The target is a DUF2642 domain-containing protein from Syntrophomonadaceae.

Target sequence: MKSNKVSLWLRDDYQMLADYMVGNRVERILSLTETHIILLMEDNVIIKFSHLEDELIFDIELPPV

Starting antibody Fv, with its heavy (H:) and light (L:) chains each numbered sequentially: VH: EVQLQQSGPDLVKPGASVKISCKTSGYDFTRSGMHWVKQSHGKSLEWIGGILTGSGKTSYNQKFKDKATMTVDKSSSTGYMELRSLTSEDSAVYYCTRSLSYRTFFATLNYWGQGTLVTVSS VL: DIQMTQTTSSLSASLGDRVTITCSASQGVDIDLNWYQQKPDGTVKLLIYYTDILVSGVPSRFSGSGSGTDYSLTISNLEPEDIATYYCQQNFGLPLTFGGGTKLEIK

All structures and binding outcomes described here are computed predictions, not measurements.

The first step is H:G54R, at a CDR-H2 glycine with no steady target contact. After this replacement, the binder shows about the same predicted affinity as the starting design, which remains the current lead. The arginine forms a salt bridge with target Asp12 (target residues carry no prefix), and H:Ser101 gains contact with Glu61. The new ion pair may barely repay the cost of shedding water.

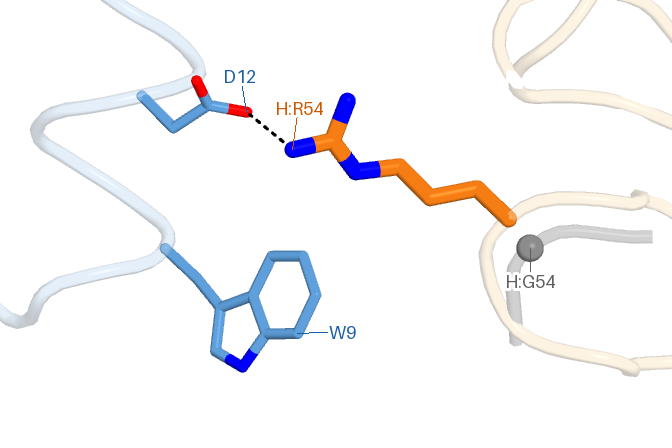
H:G54R near target Trp9 and Asp12, with the old side chain in gray, the new one in orange and target residues in blue. Only one of the repeated predictions is pictured each time, with dashes for its possible hydrogen bonds; the text counts only contacts that most of the models share.

Next comes H:L100N/H:Y111F/L:I31L/L:D52Q. In the lead, H:Leu100 rests on Glu61 and Pro64, H:Tyr111 hydrogen-bonds to the Val65 backbone, L:Ile31 lies against Leu30 and Ser31, and L:Asp52 pairs with Arg28. Should this set be adopted, the target is expected to be held far more weakly, so it is dropped. The variant cannot be placed reliably on the target. Lost nonpolar packing and lost polar bonds could both contribute, but their effects cannot be separated.

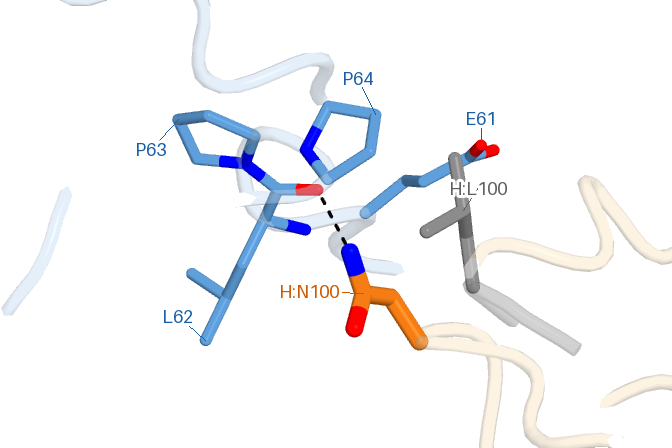
H:L100N beside target Glu61, Leu62, Pro63 and Pro64.

H:S101G/H:N110L alters a CDR-H3 serine that hydrogen-bonds to Asp59 and an asparagine that touches Pro64. The takeaway is that predicted binding holds steady, and the lead is unchanged. H:Leu110 still meets Pro64, while H:Gly101 only grazes Asp59, Ile60 and Glu61. H:Leu100 and L:Tyr49 lose contact with Pro64, and H:Tyr111 loses its bond to Val65. The serine hydroxyl appears dispensable in this setting.

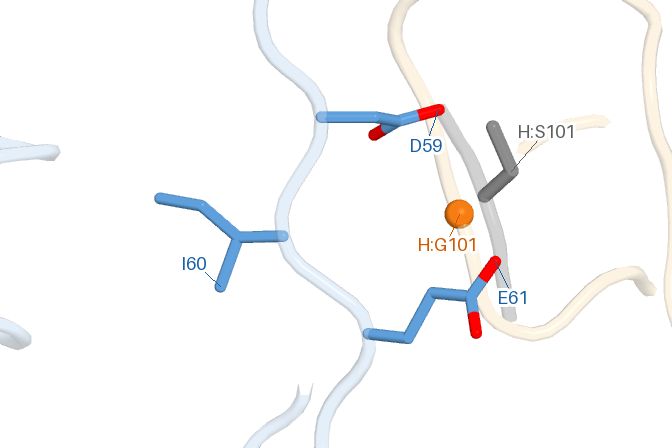
H:S101G beside target Asp59, Ile60 and Glu61.

The following step is H:R103E/H:T104H/L:I31W/L:D32F. H:Arg103 forms a salt bridge with Asp13, lies along Phe58 and Asp59, and hydrogen-bonds to both. H:Thr104 also bonds to Asp59, L:Ile31 meets Leu30 and Ser31, and L:Asp32 skims His36 and Ile38. After these replacements, the binder shows a large loss in predicted affinity, and the lead stands. No dependable binding geometry emerges. A glutamate facing acidic Asp13 is a plausible cause, though the added rings could also crowd the interface.

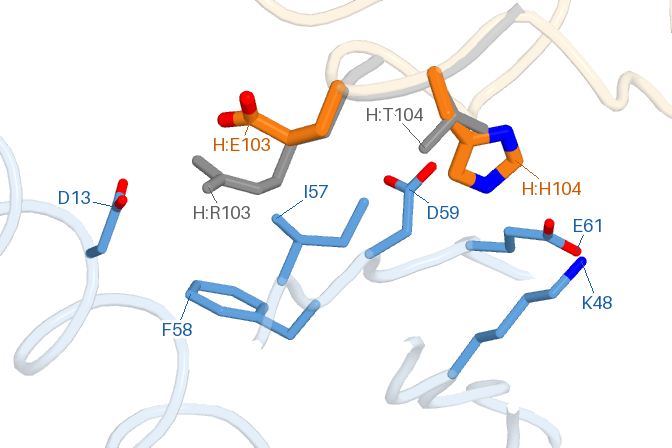
H:R103E/H:T104H laid onto the earlier design's pose, with target Asp13, Lys48, Ile57, Phe58, Asp59 and Glu61.

L:D30Y/L:D52W/L:I53V/L:F92W is confined to the light chain. L:Asp30 hydrogen-bonds to Ser31, L:Asp52 pairs with Arg28, L:Ile53 covers Leu30 and Leu40, and L:Phe92 just reaches His36. Should these be adopted, the target is predicted to be held far more weakly, and none is kept. The arrangement of the complex is uncertain. The bulkier aromatics may not fit, but no single replacement can be blamed.

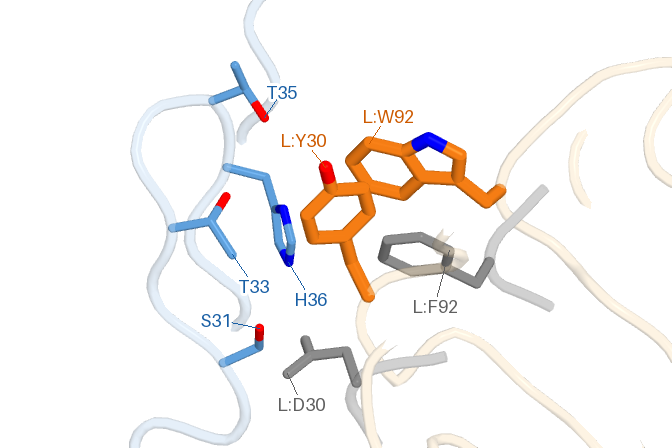
L:D30Y/L:F92W near target Ser31, Thr33, Thr35 and His36.

L:Y50H/L:F92T replaces that same phenylalanine along with a CDR-L2 tyrosine, which lies across Leu30, Ile38, Ile46 and Glu61 and hydrogen-bonds to the glutamate. The upshot is that modelled binding deteriorates, so the lead is retained. The new contacts cannot be read with confidence. Histidine is smaller and more polar than tyrosine and would probably cover this aliphatic patch less well, although the threonine may share responsibility.

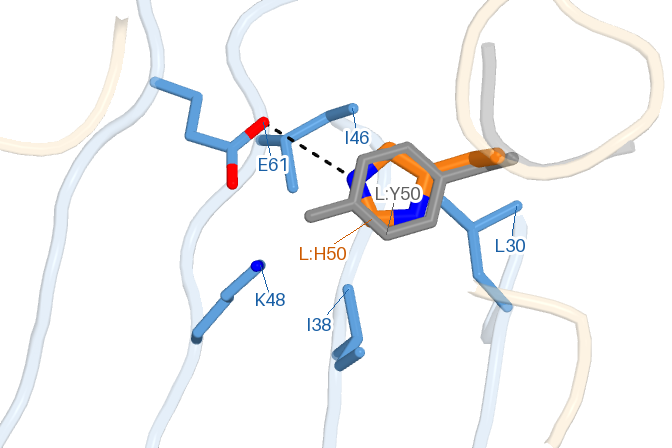
L:Y50H among target Leu30, Ile38, Ile46, Lys48 and Glu61.

L:I53D changes only the CDR-L2 isoleucine that sits on Leu30 and Leu40. After this replacement, computed affinity falls far below that of the current lead, which stays in place. Although the variant has no well-defined position on the target, the loss belongs to this site alone. The likely reason is that a carboxylate pressed against leucines gives up its water and receives no hydrogen bonds from their side chains.

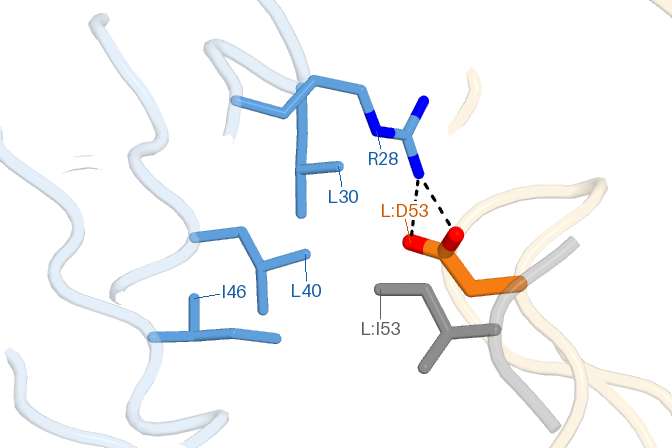
L:I53D near target Arg28, Leu30, Leu40 and Ile46.

In H:G54R/H:Y102W/H:F106L/L:I53L, the outgoing glycine and phenylalanine have no steady target contact. H:Tyr102 leans on Met16 and bonds through its backbone to Asp59, and L:Ile53 touches Leu30 and Leu40. Should this combination be adopted, the target is expected to be held more tightly, and it becomes the current lead.

H:Trp102 keeps the Met16 contact and hydrogen-bonds to the Ile60 backbone. H:Arg54 lies against Trp9, H:Leu106 brushes Lys48, and L:Leu53 rests on Leu40. A bond from H:Thr104 to Asp59 and the packing of L:Tyr50 on Glu61 are lost. The broad indole may suit the surface near Met16 while leucine keeps L:53 nonpolar, but the gain belongs to the set as a whole.

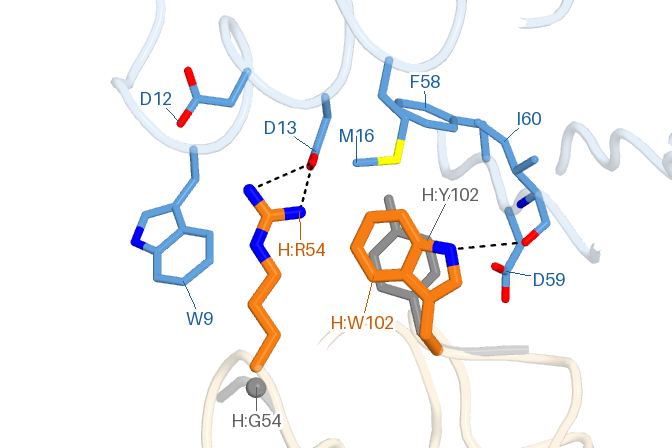
H:Y102W/H:G54R with target Trp9, Asp12, Asp13, Met16, Phe58, Asp59 and Ile60.

The next step is H:R31S/H:S101M/H:R103N/L:Y50K. H:Arg31 touches Met16, H:Ser101 bonds to Asp59, and H:Arg103 engages Asp13, Phe58 and Asp59. L:Tyr50 covers Leu30, Ile38 and Ile46 while bonding to Lys48 and Glu61. The takeaway is that predicted binding deteriorates sharply, and the set is discarded. No trustworthy structure of the complex results. Shortening H:103 and putting a lysine on a nonpolar patch near Lys48 are both suspects.

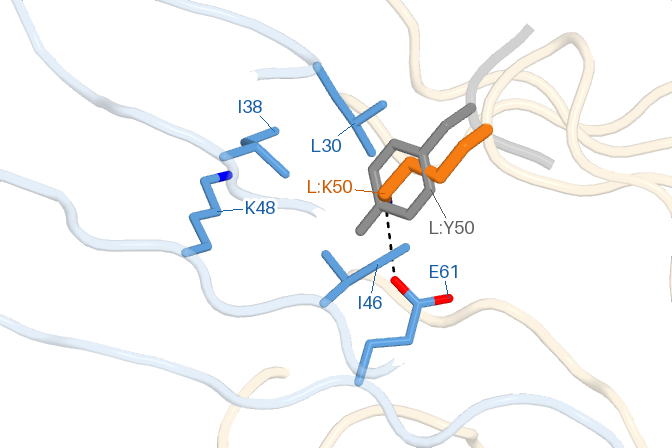
L:Y50K among target Leu30, Ile38, Ile46, Lys48 and Glu61.

H:L100I/L:D52K exchanges the leucine on Glu61 and Pro64 for its isomer and reverses the charge paired with Arg28. After these replacements, the binder shows predicted parity with the current lead, and neither is carried forward. H:Ile100 keeps the same partners, while L:Lys52 has no lasting contact. H:Thr104 and H:Leu106 reach target Leu52 and L:Ile31 reaches Ile38, but L:Tyr49 leaves Ile46 and L:Tyr50 leaves Leu30. Either the Arg28 salt bridge is worth little or the shifted packing offsets its loss.

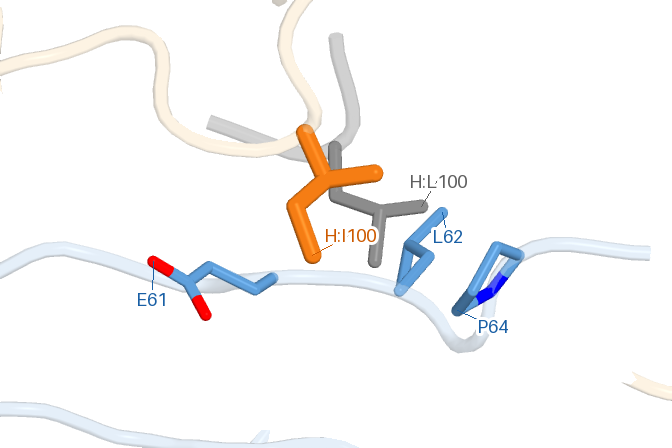
H:L100I beside target Glu61, Leu62 and Pro64.

H:Y111M replaces the tyrosine at the end of CDR-H3 that hydrogen-bonds to the backbone of Val65. With methionine adopted, the target is predicted to be held more tightly, and this variant takes over as lead. H:Met111 packs against Val65, as does the framework residue H:Val2, and L:Tyr50 regains its packing on Glu61. A flexible, nonpolar side chain seems to let a small hydrophobic cluster form around the target's valine, outweighing the lost hydrogen bond.

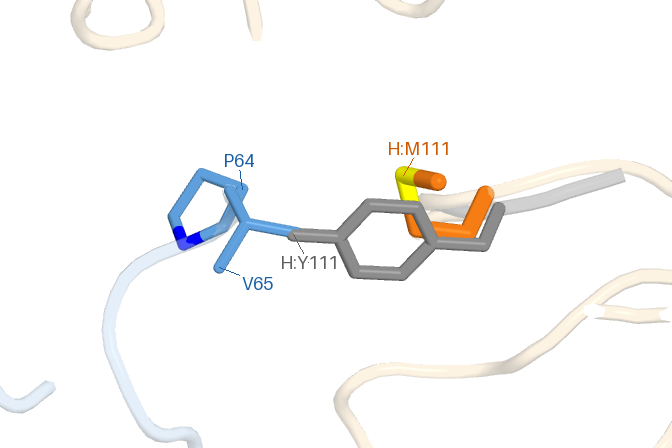
H:Y111M beside target Pro64 and Val65.

H:T104Q lengthens a residue that bonds to Asp59 through both backbone and side chain. In short, computed binding holds steady, and the lead keeps its threonine. Glutamine retains only the backbone bond. This suggests that the hydroxyl adds little as long as the main chain stays in place.

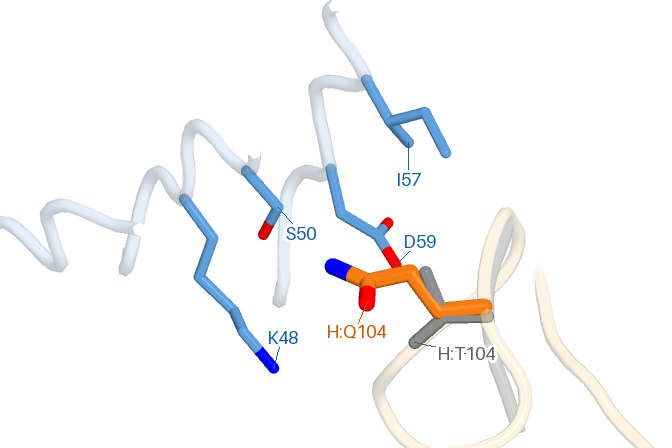
H:T104Q near target Lys48, Ser50, Ile57 and Asp59.

H:R103G removes the side chain that pairs with Asp13, bonds to the Phe58 backbone and packs along Asp13, Phe58 and Asp59. After this replacement, the binder shows a large loss in predicted affinity, so arginine stays. Glycine preserves just the backbone bond to Asp59. The side chain's polar bonds and packing appear central to recognition, and glycine may also loosen the loop.

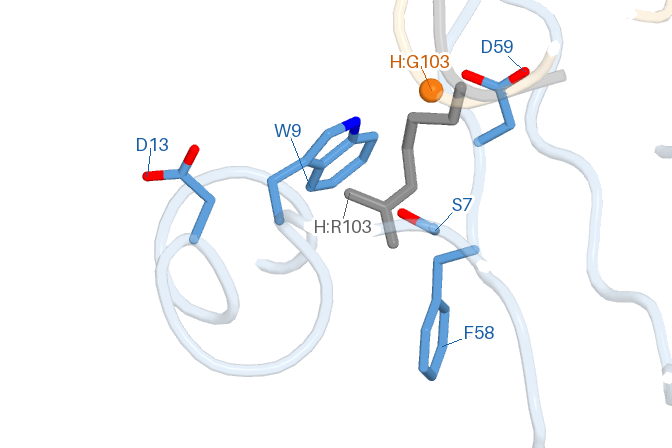
H:R103G with target Ser7, Trp9, Asp13, Phe58 and Asp59.

L:D30E/L:Y49I changes an aspartate now bonded to Ser31 and His36, together with a framework tyrosine lying against Ile46 and Pro64. Should the pair be adopted, the target is expected to be held far more weakly, and the lead is unchanged. How the variant would sit is unresolved. Isoleucine may fail to span the surface the ring covers, or the longer acid may misplace its hydrogen bonds.

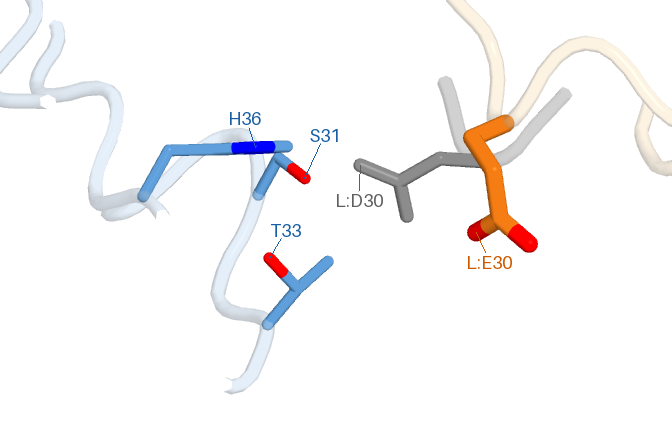
L:D30E near target Ser31, Thr33 and His36.

H:S101G/L:D32E involves residues with only glancing contacts in the current lead, the serine with Asp59 and Glu61 and the aspartate with Ile38. The takeaway is that predicted binding improves, and both replacements enter the lead.

L:Glu32 packs against Ile38 and forms a salt bridge with Lys48, while H:Gly101 still makes little contact. H:Trp102 trades its hydrogen bond to Ile60 for packing, H:Thr104 settles against Ile57 and Asp59, and L:Asp30 loses its bond to His36. The glutamate's extra reach is an attractive explanation, since the earlier pair containing H:S101G is neutral. Neither replacement is tested alone, however, and glycine may help the loop settle.

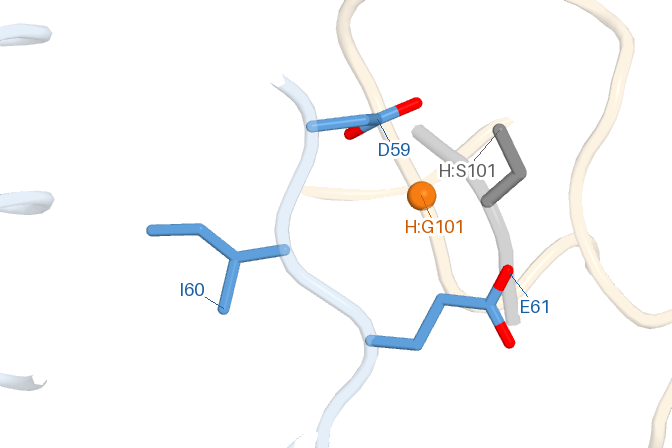
H:S101G alongside target Asp59, Ile60 and Glu61.

H:A107G/H:M111Y trims an alanine that touches Glu61 and restores tyrosine in place of the methionine on Val65. After these replacements, modelled affinity drops far below that of the current lead, and both are rejected. H:Tyr111 bonds to and packs against Val65, but H:Val2 loses its contact there. H:Gly107 scarcely reaches Glu61, the backbone bond from H:Thr108 to Glu61 disappears, and H:Thr104 leaves Ile57. A more mobile loop probably compounds the disruption of the Val65 cluster.

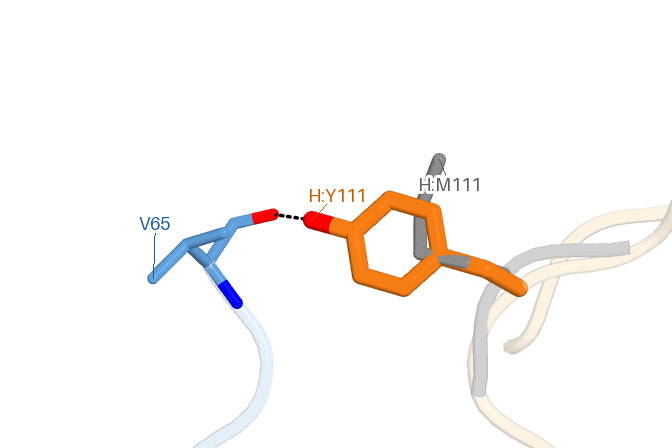
H:M111Y beside target Val65.

H:M111Y/L:F92S combines the same reversion at Val65 with replacement of the CDR-L3 phenylalanine, which now rests on His36. Should this pair be adopted, the target is predicted to be held more weakly, so the lead stands. Tyrosine again bonds to the Val65 backbone, and L:Ser92 finds no steady partner. H:Val2 and H:Asn110 lose their hold on Val65 and H:Ala107 leaves Glu61, though L:Asp30 gains a backbone bond to Ser31. The result fits a preference for methionine at H:111, with the lost His36 contact a possible further cost.

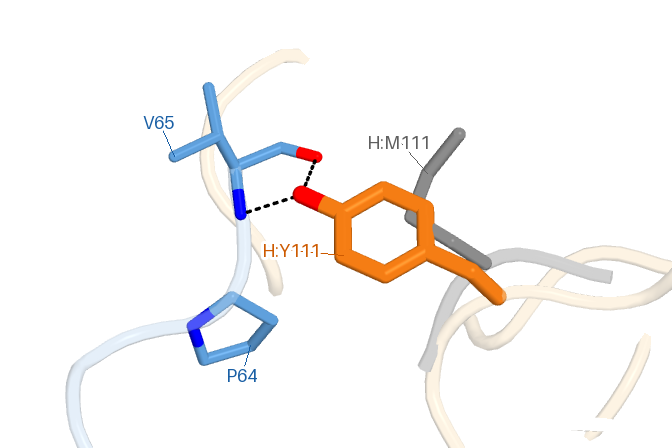
H:M111Y with target Pro64 and Val65.

H:R103Y/H:T108V replaces the arginine engaging Asp13, Phe58 and Asp59, and a threonine that bonds to Glu61 through backbone and side chain. The upshot is that predicted binding holds steady, and the lead is kept.

H:Tyr103 hydrogen-bonds to Asp13, retains the backbone bond to Asp59, and extends the arginine's packing to Met16 and Ile60. H:Val108 has no stable contact. H:Arg31 and H:Trp102 reach Tyr20 and H:Leu100 forms a main-chain bond with Leu62, while H:Thr104, H:Leu106 and H:Ala107 lose contacts with Ile57, Lys48 and Glu61, respectively. Gains and losses may cancel, but a positive charge at H:103 seems unnecessary if a large side chain still packs there and bonds to Asp13.

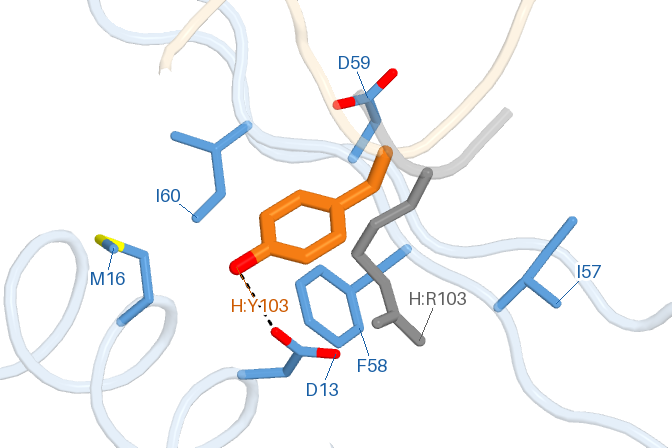
H:R103Y among target Asp13, Met16, Ile57, Phe58, Asp59 and Ile60.

The best design overall carries H:G54R/H:S101G/H:Y102W/H:F106L/H:Y111M/L:D32E/L:I53L. It is predicted to bind far better than the starting design, and its interface is modelled with confidence.

Final sequence: VH: EVQLQQSGPDLVKPGASVKISCKTSGYDFTRSGMHWVKQSHGKSLEWIGGILTRSGKTSYNQKFKDKATMTVDKSSSTGYMELRSLTSEDSAVYYCTRSLGWRTFLATLNMWGQGTLVTVSS VL: DIQMTQTTSSLSASLGDRVTITCSASQGVDIELNWYQQKPDGTVKLLIYYTDLLVSGVPSRFSGSGSGTDYSLTISNLEPEDIATYYCQQNFGLPLTFGGGTKLEIK

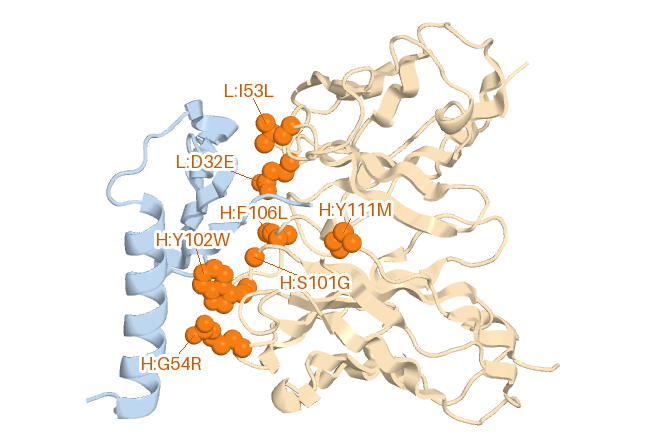
The whole final complex, with the target in pale blue, the binder in pale orange and side chains that differ from the start as orange spheres.

The predictions favor a binder that lays CDR-H3 along the target strand from Ile57 to Glu61, with backbone hydrogen bonds to Asp59 and Glu61. H:103 needs a large side chain that both packs and bonds to Asp13, either arginine or, in the one combination tried, tyrosine. An aromatic at H:102 covers Met16, with tryptophan and H:Arg54 belonging to a favorable set. At H:111, methionine against Val65 is preferred to tyrosine. The side-chain hydrogen bonds of H:101 and H:104 appear dispensable.

On the light chain, the predictions favor nonpolar cover for Leu30, Ile38, Leu40 and Ile46, supplied by tyrosines at L:49 and L:50 and leucine or isoleucine at L:53. A glutamate at L:32 that reaches Lys48 is favored in company with H:Gly101. The clearest things to avoid are aspartate at L:53 and glycine at H:103. Evidence from combined replacements also argues against an acidic or short side chain at H:103, glycine at H:107, loss of either light-chain tyrosine, and several new bulky aromatics in the light-chain loops at once.